How does a small protein grip a surface made largely of charged side chains that are already well served by water? That is the problem at this site on a [2Fe-2S] protein from Pseudomonadota, where the edge of a β-strand lies beside a helix rich in aspartate and glutamate. All structures and outcomes here are computed predictions, untested by experiment.

The target, possibly one domain of the full protein: MPNQNPLFDAALYAGARRPLEEATSLPPQAYHDPAFYQREIDRIFMKRWNFIGHEGRLAAPGAYFAMDFAGVPIIVSRGEDGQVRAFANSCRHRGVRLVNGEGQGRAFVCPYHGWSYAGNGELRAAPGMEGTHCFDRKDNGLLPVRLEKLGPFMWVNFDPDAAPLASQLGDLPSKIESHGLDELVLTRRAEYQVKCNWKVYVENFMDYYHTPTVHKNSLARGSLSVYHRKPVALEQCDGDYLVLYAQHEGTAGLLPGKEGFAHWPGLQGRCREGSTFVHTATSALFGFTKDCVWYVKLNPTGPESIDLTVGSCFHRSTVARPDFDEKVQAYYDRWDVAVAEDNEIVEQQQLGVRSPLARPGRVSPLEAVSYAFRQRLLDALAL

The starting minibinder: GRVRIYDPRDGRPVLTIEYDKDDGRLVLTDVRIRRSPRARRIARAYLRSLRRRYGPRLRIRRIRR

Predicted complex (target, then binder):
């Protein structure tokens, strides 16, 4: 039985569940209520595969980094065998966070009482435990966190009984495989604190509808402009992801009027003709374009806050060009401009949805993909 | 707000900016740049990009080490 919180009465979401032409947006409380947010943590972020970035952060054996994702502290490391693994960032003794930041090393040493762990998570030493009955070092290694990859991109799942990542992604790989995922090199990360609910950002990324207004001085005159007023057909996605595809000339990786790097020669089919913009569960966004790939990782830090990371990826042959460092700046400018504009509007939306006078709005036919996102969200929350 | 720029050759941020936004103006309240030639080049490129975008609407109050 529900805990009598009226926010979890499915009837409250009946408007959002109506057909696209008759639908409303979510009740504003879904974007700021702590109990709603906690249900998302419990049913989505604790149960599904979460994108955590490109393995290039772990350049060599022994490399590691710590992160909190959706409030869960983890260590991600590359072992001496070249394998990437994840662990709970919690000492088995009294729970101290073992590492912060990024680094290189063969062991993790707890700063409290000196318990130490090998890079594969095994307990190496536990000083002072000689007299403890029924203590076996084999039972006291770091707790593993499931980690799987698509090309260079890493996902974690906090449920030890989770189905494989492939079951969540479904047929997404077949739609983007010609982008040469194994050739993609991470060249820059930009992290932002953004004061908005994570869903606000997903909805922002998954429409062209906002471009002529929000991006009027940047992207609005670009190759995607024909989609500002054209309904986007929902495509069949046999997995927990959604696609916003746009056919265009040139690249979506630059501001209008700029020339970029050569397109990836391995592109096939529609990937040669346009860009594939993707939301994957839980909170990852991707732009697969003809000459580069970028991601936007949304790490929820509260009901009204996210840590947002833009990761910039280029094929190895592009990175190897002598002029790469000079020419890539135009791509970084494109992302920096667009993200700044989007961050501004999503923060203003967040302030507005807190109003006690806020009401759900009506949905345009131009918003079919964000509408589909809300259906999948409500399904996951049993609403 | 805050932005941090990372170069994958360097695990720590090469540039950290704290800022306030006010009606189209951007005020950088704290700017920290990692002490290395490469980090300085990356930071200069990013700050030049901000100057191009904001022009006189960009104000920098403090740069720290």
């Amino acid at each position: 039985m529900p805990n009598q919180n009226p926010l979890f009465d499915a009837a409250l979401y009946a408007g959002a569940r109506r057909p696209l032409e008759e639908a409303t947006s979510l009740p504003p409380q879904a974007y700021h209520d702590p109990a709603f947010y906690q249900r998302e943590i419990d049913r989505i972020f604790m149960k599904r595969w979460n994108f955590i970035g490109h393995e290039g952060r772990l350049a060599a054996p022994g490399a590691y980094f710590a992160m909190d994702f959706a409030g869960v502290p983890i260590i991600v490391s590359r072992g001496e065998d070249g394998q990437v693994r994840a662990f709970a960032n919690s000492c088995r003794h009294r729970g101290v966070r073992l590492v912060n930041g990024e680094g290189q090393g063969r062991a993790f040493v707890c700063p409290y009482h000196g318990w130490s762990y090998a890079g594969n998570g095994e307990l190496r030493a536990a000083p002072g435990m000689e007299g403890t009955h029924c203590f076996d070092r084999k039972d006291n290694g770091l707790l593993p966190v499931r980690l799987e990859k698509l090309g260079p991109f890493m996902w974690v799942n906090f449920d030890p009984d989770a189905a494989p990542l492939a079951s969540q992604l479904g047929d997404l790989p077949s739609k983007i495989e010609s982008h040469g995922l194994d050739e993609l090199v991470l060249t820059r990360r930009a992290e932002y604190q953004v004061k908005c609910n994570w869903k606000v950002y997903v909805e922002n990324f998954m429409d062209y509808y906002h471009t002529p207004t929000v991006h009027k001085n940047s992207l609005a005159r670009g190759s995607l402009s024909v989609y500002h007023r054209k309904p986007v057909a929902l495509e069949q996605c046999d997995g927990d992801y959604l696609v916003l595809y746009a056919q265009h000339e040139g690249t979506a990786g630059l501001l209008p009027g700029k020339e970029g790097f050569a397109h990836w020669p391995g592109l096939q089919g529609r990937c040669r003709e346009g860009s594939t913009f993707v939301h994957t569960a839980t909170s990852a966004l991707f732009g697969f374009t003809k000459d580069c790939v970028w991601y936007v990782k949304l790490n929820p830090t509260g009901p009204e806050s996210i840590d947002l990371t833009v990761g910039s990826c280029f094929h190895r042959s592009t990175v190897a060009r002598p002029d790469f460092d000079e020419k890539v700046q135009a791509y970084y400018d494109r992302w920096d401009v667009a993200v700044a504009e989007d961050n501004e509007i999503v923060e203003q939306q967040q302030l507005g949805v807190r109003s006690p006078l806020a009401r759900p709005g009506r949905v345009s036919p131009l918003e079919a993909v964000s509408y589909a996102f809300r259906q999948r969200l409500l399904d996951a929350l049993a609403l | 707000g805050r932005v941090r720029i990372y170069d994958p050759r360097d695990g720590r941020p090469v540039l950290t900016i704290e800022y306030d936004k006010d009606d189209g103006r951007l005020v950088l309240t704290d700017v920290r740049i990692r002490r290395s030639p490469r980090a300085r080049r990356i930071a200069r490129a990013y700050l030049r990009s901000l100057r191009r975008r904001y022009g006189p609407r960009l104000r920098i109050r403090r740069i720290r080490r």

The binder has 65 residues, so three-digit positions belong to the target; lower ones are the binder's unless stated otherwise. Its first strand pairs with target residues Arg189 to Gln193, while its helix meets Asp333, Asp336 and Val337. Each mutant is made from the running best, initially this design.

## Mutant 1: R2N and K21H

Note on R2N with K21H: predicted binding goes down. On the first strand, Asn2 keeps the backbone hydrogen bond and packing that Arg2 has with Gln193. On the second, His21 merely rests against Glu344, whereas Lys21 forms salt bridges with Glu344 and Glu347. The lost charge pairing is a likely cause, though the edits are not separated. The starting design stays.

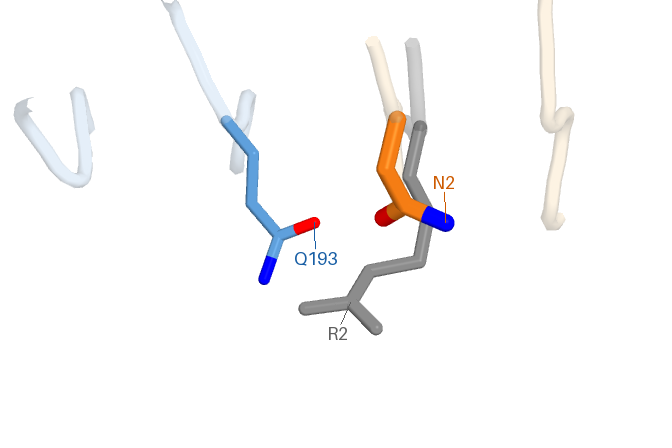
R2N beside target Gln193, with the old side chain gray, the new one orange and target residues blue. Throughout, dashed lines are the polar contacts of just the one model drawn; some don't hold up in repeat predictions, and the text doesn't count them.

## Mutant 2: R53H

The thing to know about R53H is that it strengthens the modelled interaction. Arg53, on the binder's helix, lies against Asp336 and Val337 and hydrogen-bonds to the Asp336 backbone. His53 sits further along, touching Ala340 and Glu341 and hydrogen-bonding to Glu344. Tyr19 gains a hydrogen bond to the Gln193 backbone, and Arg52 trades its Asp333 salt bridge for contact with Val337. The compact ring may let the binder settle better. This becomes the running best.

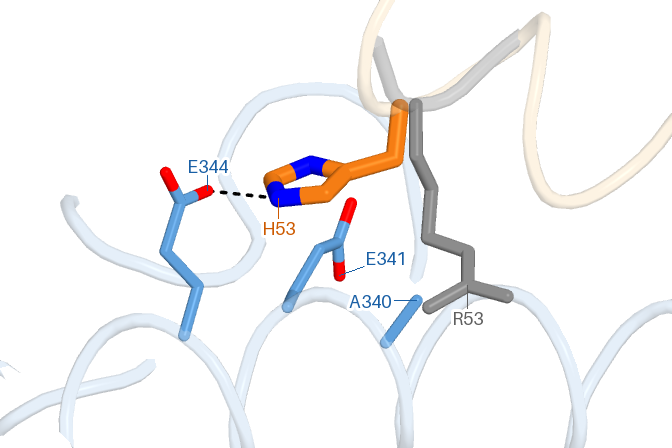
R53H near target Ala340, Glu341 and Glu344, with the old binder laid onto the new pose.

## Mutant 3: V3I and Y46F

If V3I and Y46F are engineered into this binder, the target is expected to find it a tighter partner. Ile3 keeps the strand's contact with Tyr192, using a larger side chain. On the helix, Phe46 retains Asp336 and now reaches Tyr192 too. Together they plausibly give that ring a better nonpolar cover, and both are carried forward.

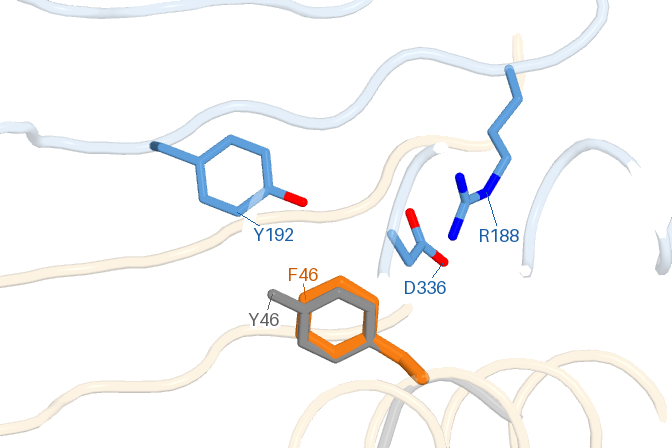
Y46F among target Arg188, Tyr192 and Asp336.

## Mutant 4: F46K and H53Y

Computed against the running best, F46K with H53Y is negative for binding. Lys46 gains a salt bridge with Asp336 but replaces packing against Tyr192 with a hydrogen bond. Tyr53 touches the same residues as histidine, without the hydrogen bond to Glu344. The new charge pairing apparently cannot repay these losses, and neither edit is kept.

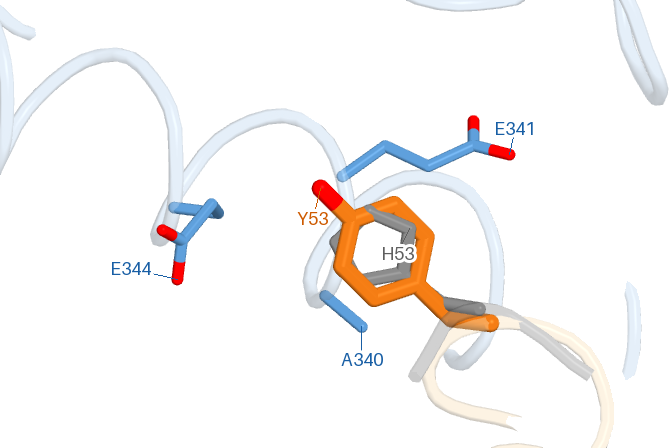
H53Y beside target Ala340, Glu341 and Glu344.

## Mutant 5: H53R and Y54R

Note on H53R with Y54R: predicted binding drops sharply. Arg53 returns to Asp336 and Val337, abandoning histidine's contacts, while Arg54 forms a salt bridge with Glu344 in place of tyrosine's packing. The Tyr19 hydrogen bond and the contact between Phe46 and Tyr192 also disappear. Even on an acidic helix, fit seems to outweigh added positive charge. Both edits are dropped.

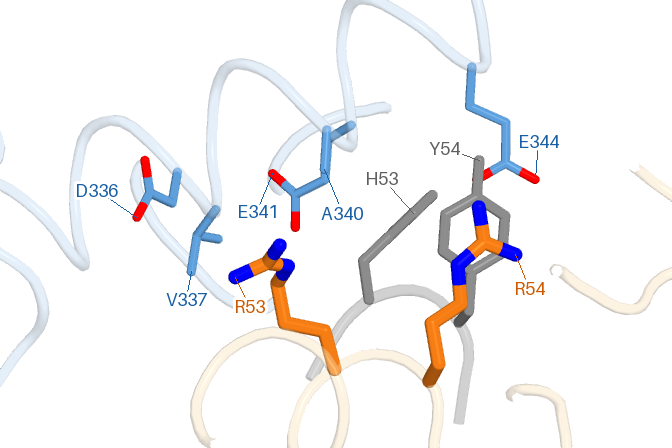
H53R and Y54R with target Asp336, Val337, Ala340, Glu341 and Glu344.

## Mutant 6: Y6V

The thing to know about Y6V is that it leaves the predicted interaction about the same. Val6 loses tyrosine's hydrogen bond to Glu191 but still touches Arg189 and Glu191 and keeps the backbone bond to Arg189. Valine suits β-strands, and backbone pairing is probably what matters here. The running best retains Tyr6.

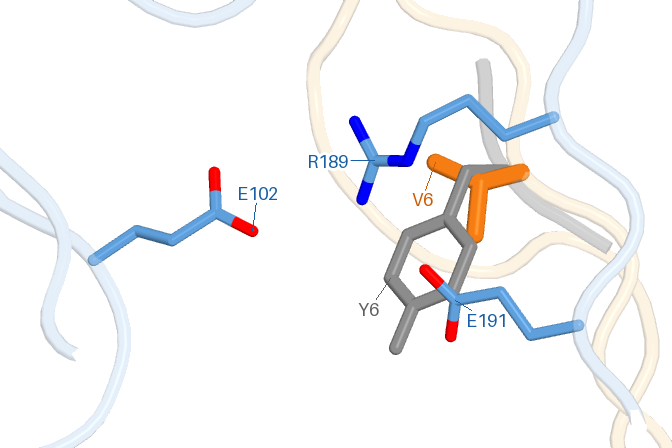
Y6V near target Glu102, Arg189 and Glu191.

## Mutant 7: P8Y and H53R

If P8Y and H53R are introduced, the target is predicted to find the binder a looser partner. In the loop after the first strand, Pro8 touches Leu186 and Thr187. Tyr8 exchanges Leu186 for Val319 and adds a backbone hydrogen bond with Thr187. Arg53 forms a salt bridge with Glu344 but leaves Ala340, and Ser49, Arg52 and Tyr54 lose packing. Losses along the helix may outweigh any gain in the loop. Neither edit is kept.

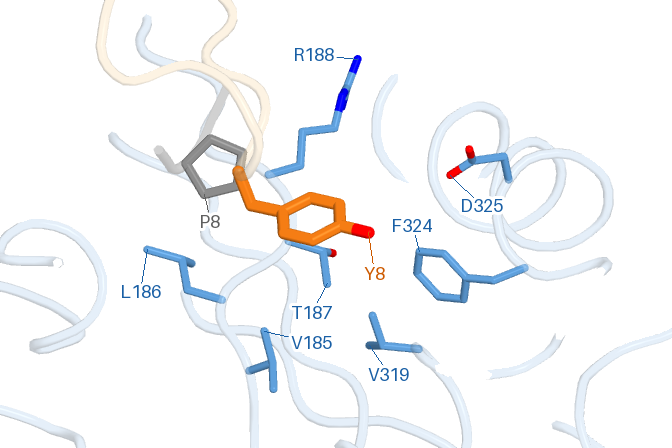
P8Y with target residues including Leu186, Thr187 and Val319.

## Mutant 8: R4L and R9K

Computed against the running best, R4L with R9K is strongly negative for binding. The backbone of Arg4 pairs with Glu191, but that of Leu4 pairs with Arg189, and the binder adopts a different pose. Loop position 9 makes no lasting contact with either side chain. A slipped strand register is thus a plausible cause, though R4L is not tested alone. The running best stands.

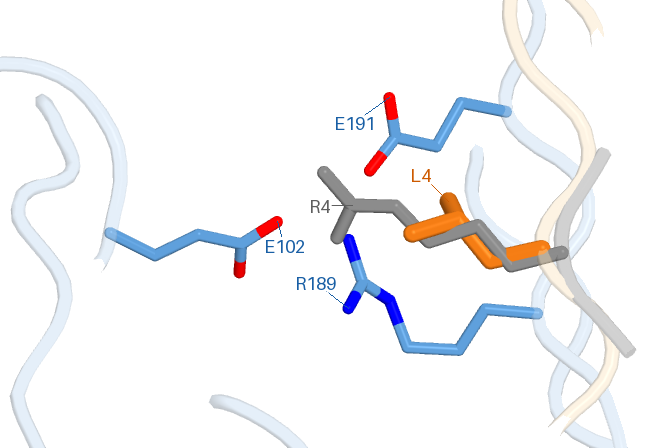
R4L near target Glu102, Arg189 and Glu191, with the old binder superimposed on the new pose.

## Mutant 9: P8H and S49Y

Note on P8H with S49Y: modelled binding falls a long way. His8 gains a backbone bond with Thr187 and loses Leu186. On the helix, Tyr49 lies against Val337 and Ala340 instead of serine's partner, Asp336, while Arg52 and His53 lose those very residues and Phe46 leaves Tyr192. The bulky ring may be displacing its neighbours. Both edits are discarded.

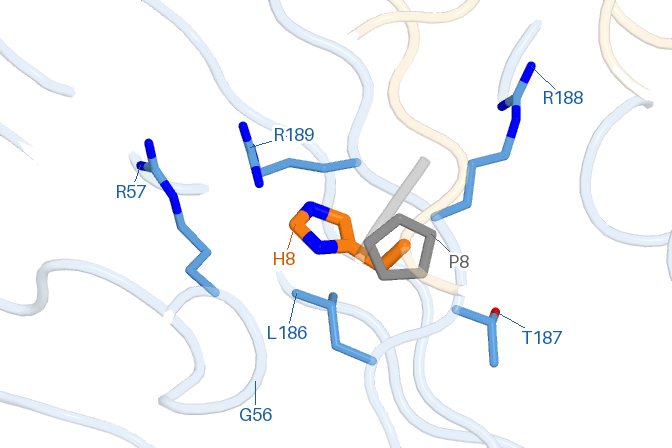
P8H beside the target stretch from Leu186 to Arg189.

## Mutant 10: K21R and F46Y

The thing to know about K21R with F46Y is that the computed interaction hardly changes. Arg21 keeps the salt bridge with Glu347 and adds packing against it and Glu344. Tyr46 holds Asp336 but loses Tyr192. The edits may offset each other, or each may matter little. Lys21 and Phe46 stay.

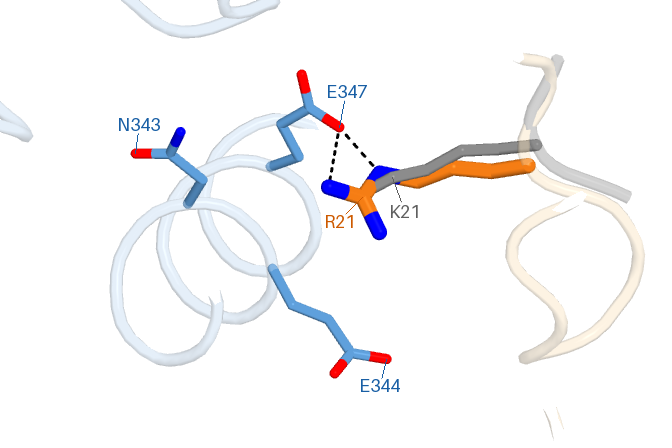
K21R near target Asn343, Glu344 and Glu347.

## Mutant 11: S49I

If S49I is built in, the target is expected to find an essentially unchanged partner. Ile49 extends serine's contact with Asp336 to Asp333 and Val337, while Tyr54 comes away from Glu344. A moderately larger side chain fits, but covering carboxylates with hydrocarbon probably earns little. Ser49 stays.

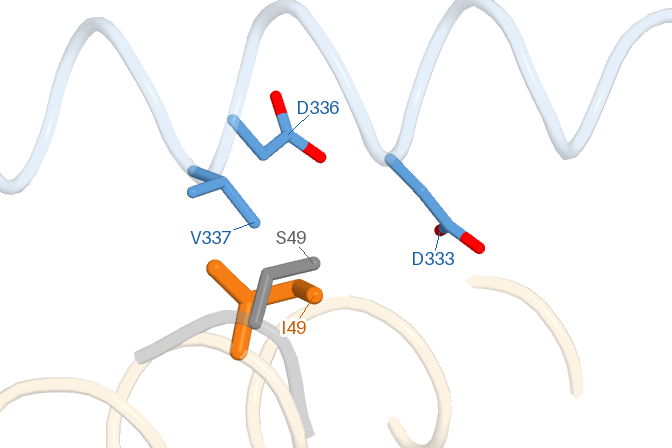
S49I against target Asp333, Asp336 and Val337.

## Mutant 12: G24N and Y54I

Computed against the running best, G24N with Y54I comes out far worse for binding. Loop position 24 only grazes Glu344 before and after. Ile54 loses tyrosine's hold on Glu344, and Phe46, Ser49 and Arg52 each lose packing. Since mutant 11 tolerates losing the Tyr54 contact, the wider helix disturbance, or removal of a flexible glycine, seems the better explanation. Neither edit is kept.

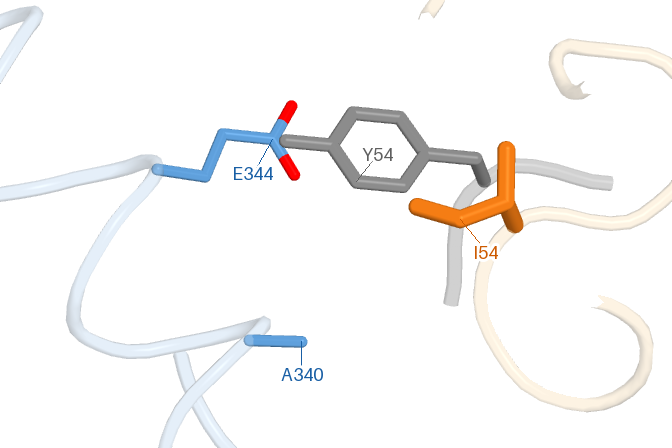
Y54I near target Ala340 and Glu344.

## Mutant 13: R38N and H53N

Note on R38N with H53N: predicted binding weakens. Asn38, on the helix, gives up arginine's salt bridge with Asp325. Asn53 keeps Ala340 but hydrogen-bonds to the Val337 backbone instead of Glu344, and the binder's Arg57 loses its salt bridge with Glu344. Either edit could be responsible, and both are dropped.

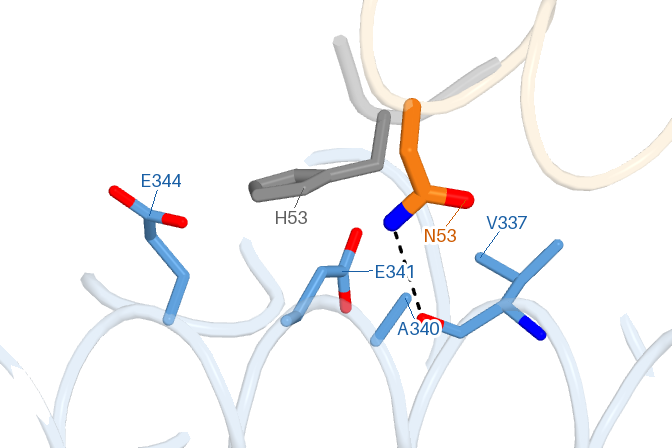
H53N with target Val337, Ala340, Glu341 and Glu344.

## Mutant 14: Y6V, P8M, V27T and R65S

The thing to know about Y6V, P8M, V27T and R65S is that together they strengthen the predicted interaction. Met8, which has the backbone NH that proline lacks, hydrogen-bonds with the Thr187 backbone. It keeps Leu186 and also reaches the target's Arg57, Arg188 and Arg189. Val6 stays paired with Arg189 but leaves Glu191, which forms a salt bridge with Arg4, while Arg9 gains one with Asp325. Positions 27 and 65 remain off the interface. Met8 looks influential but is not isolated, and all four edits enter the running best.

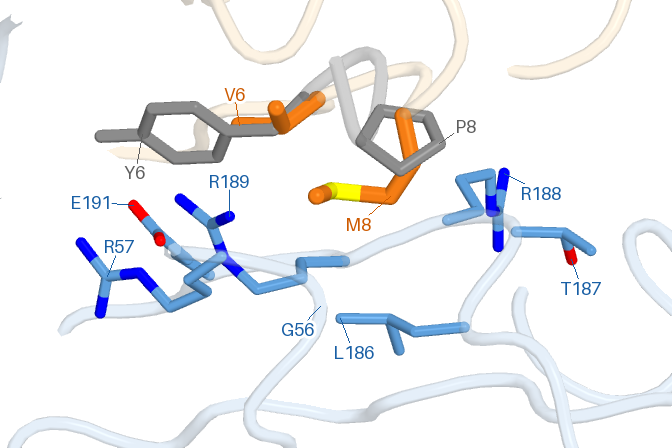
P8M and Y6V with the target's Arg57, Leu186 to Arg189, and Glu191.

## Mutant 15: R4K, Y19T, K21Q and S49W

If R4K, Y19T, K21Q and S49W are engineered in, the target is predicted to find a much looser partner. Lys4 keeps only the backbone bond with Glu191, Thr19 loses the hydrogen bond to Gln193, and Gln21 loses the salt bridge with Glu347. Trp49 spreads from Asp336 onto Val337 and Ala340, while Arg52 loses Asn217 and Val337, and Phe46 leaves Tyr192. Lost polar contacts and crowding may both contribute. None of the edits is kept.

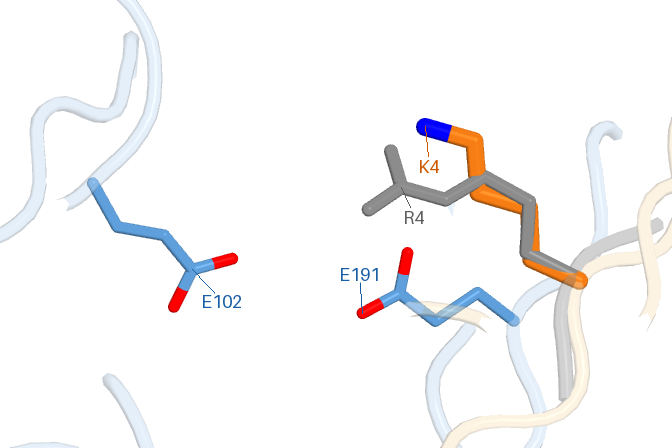
R4K beside target Glu102 and Glu191.

## What this target wants

The overall best is mutant 14, which carries V3I, Y6V, P8M, V27T, Y46F, R53H and R65S and is predicted to bind far better than the start.

Its sequence: GRIRIVDMRDGRPVLTIEYDKDDGRLTLTDVRIRRSPRARRIARAFLRSLRRHYGPRLRIRRIRS

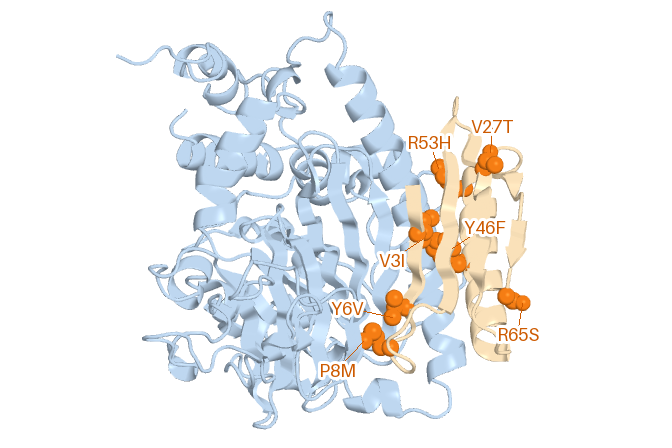
The final complex, with the target pale blue, the binder pale orange and side chains that differ from the start as orange spheres.

The predictions favor a binder whose positions 2, 4, 6 and 8 pair through the backbone with Gln193, Glu191, Arg189 and Thr187. Position 6 accepts tyrosine or valine, and the best design has arginine at 4, flexible methionine at 8, and nonpolar Ile3 and Phe46 against Tyr192.

Along the acidic helix, they favor histidine at 53, the only gain traced to a single edit, and serine or isoleucine at 49. Evidence from combined edits also supports positive side chains at 21 and 38, facing Glu347 and Asp325, and tyrosines at 19 and 54. With the same caution, the predictions argue against large aromatics at 49, changes that shift the strand register, and salt bridges bought at the expense of helix packing.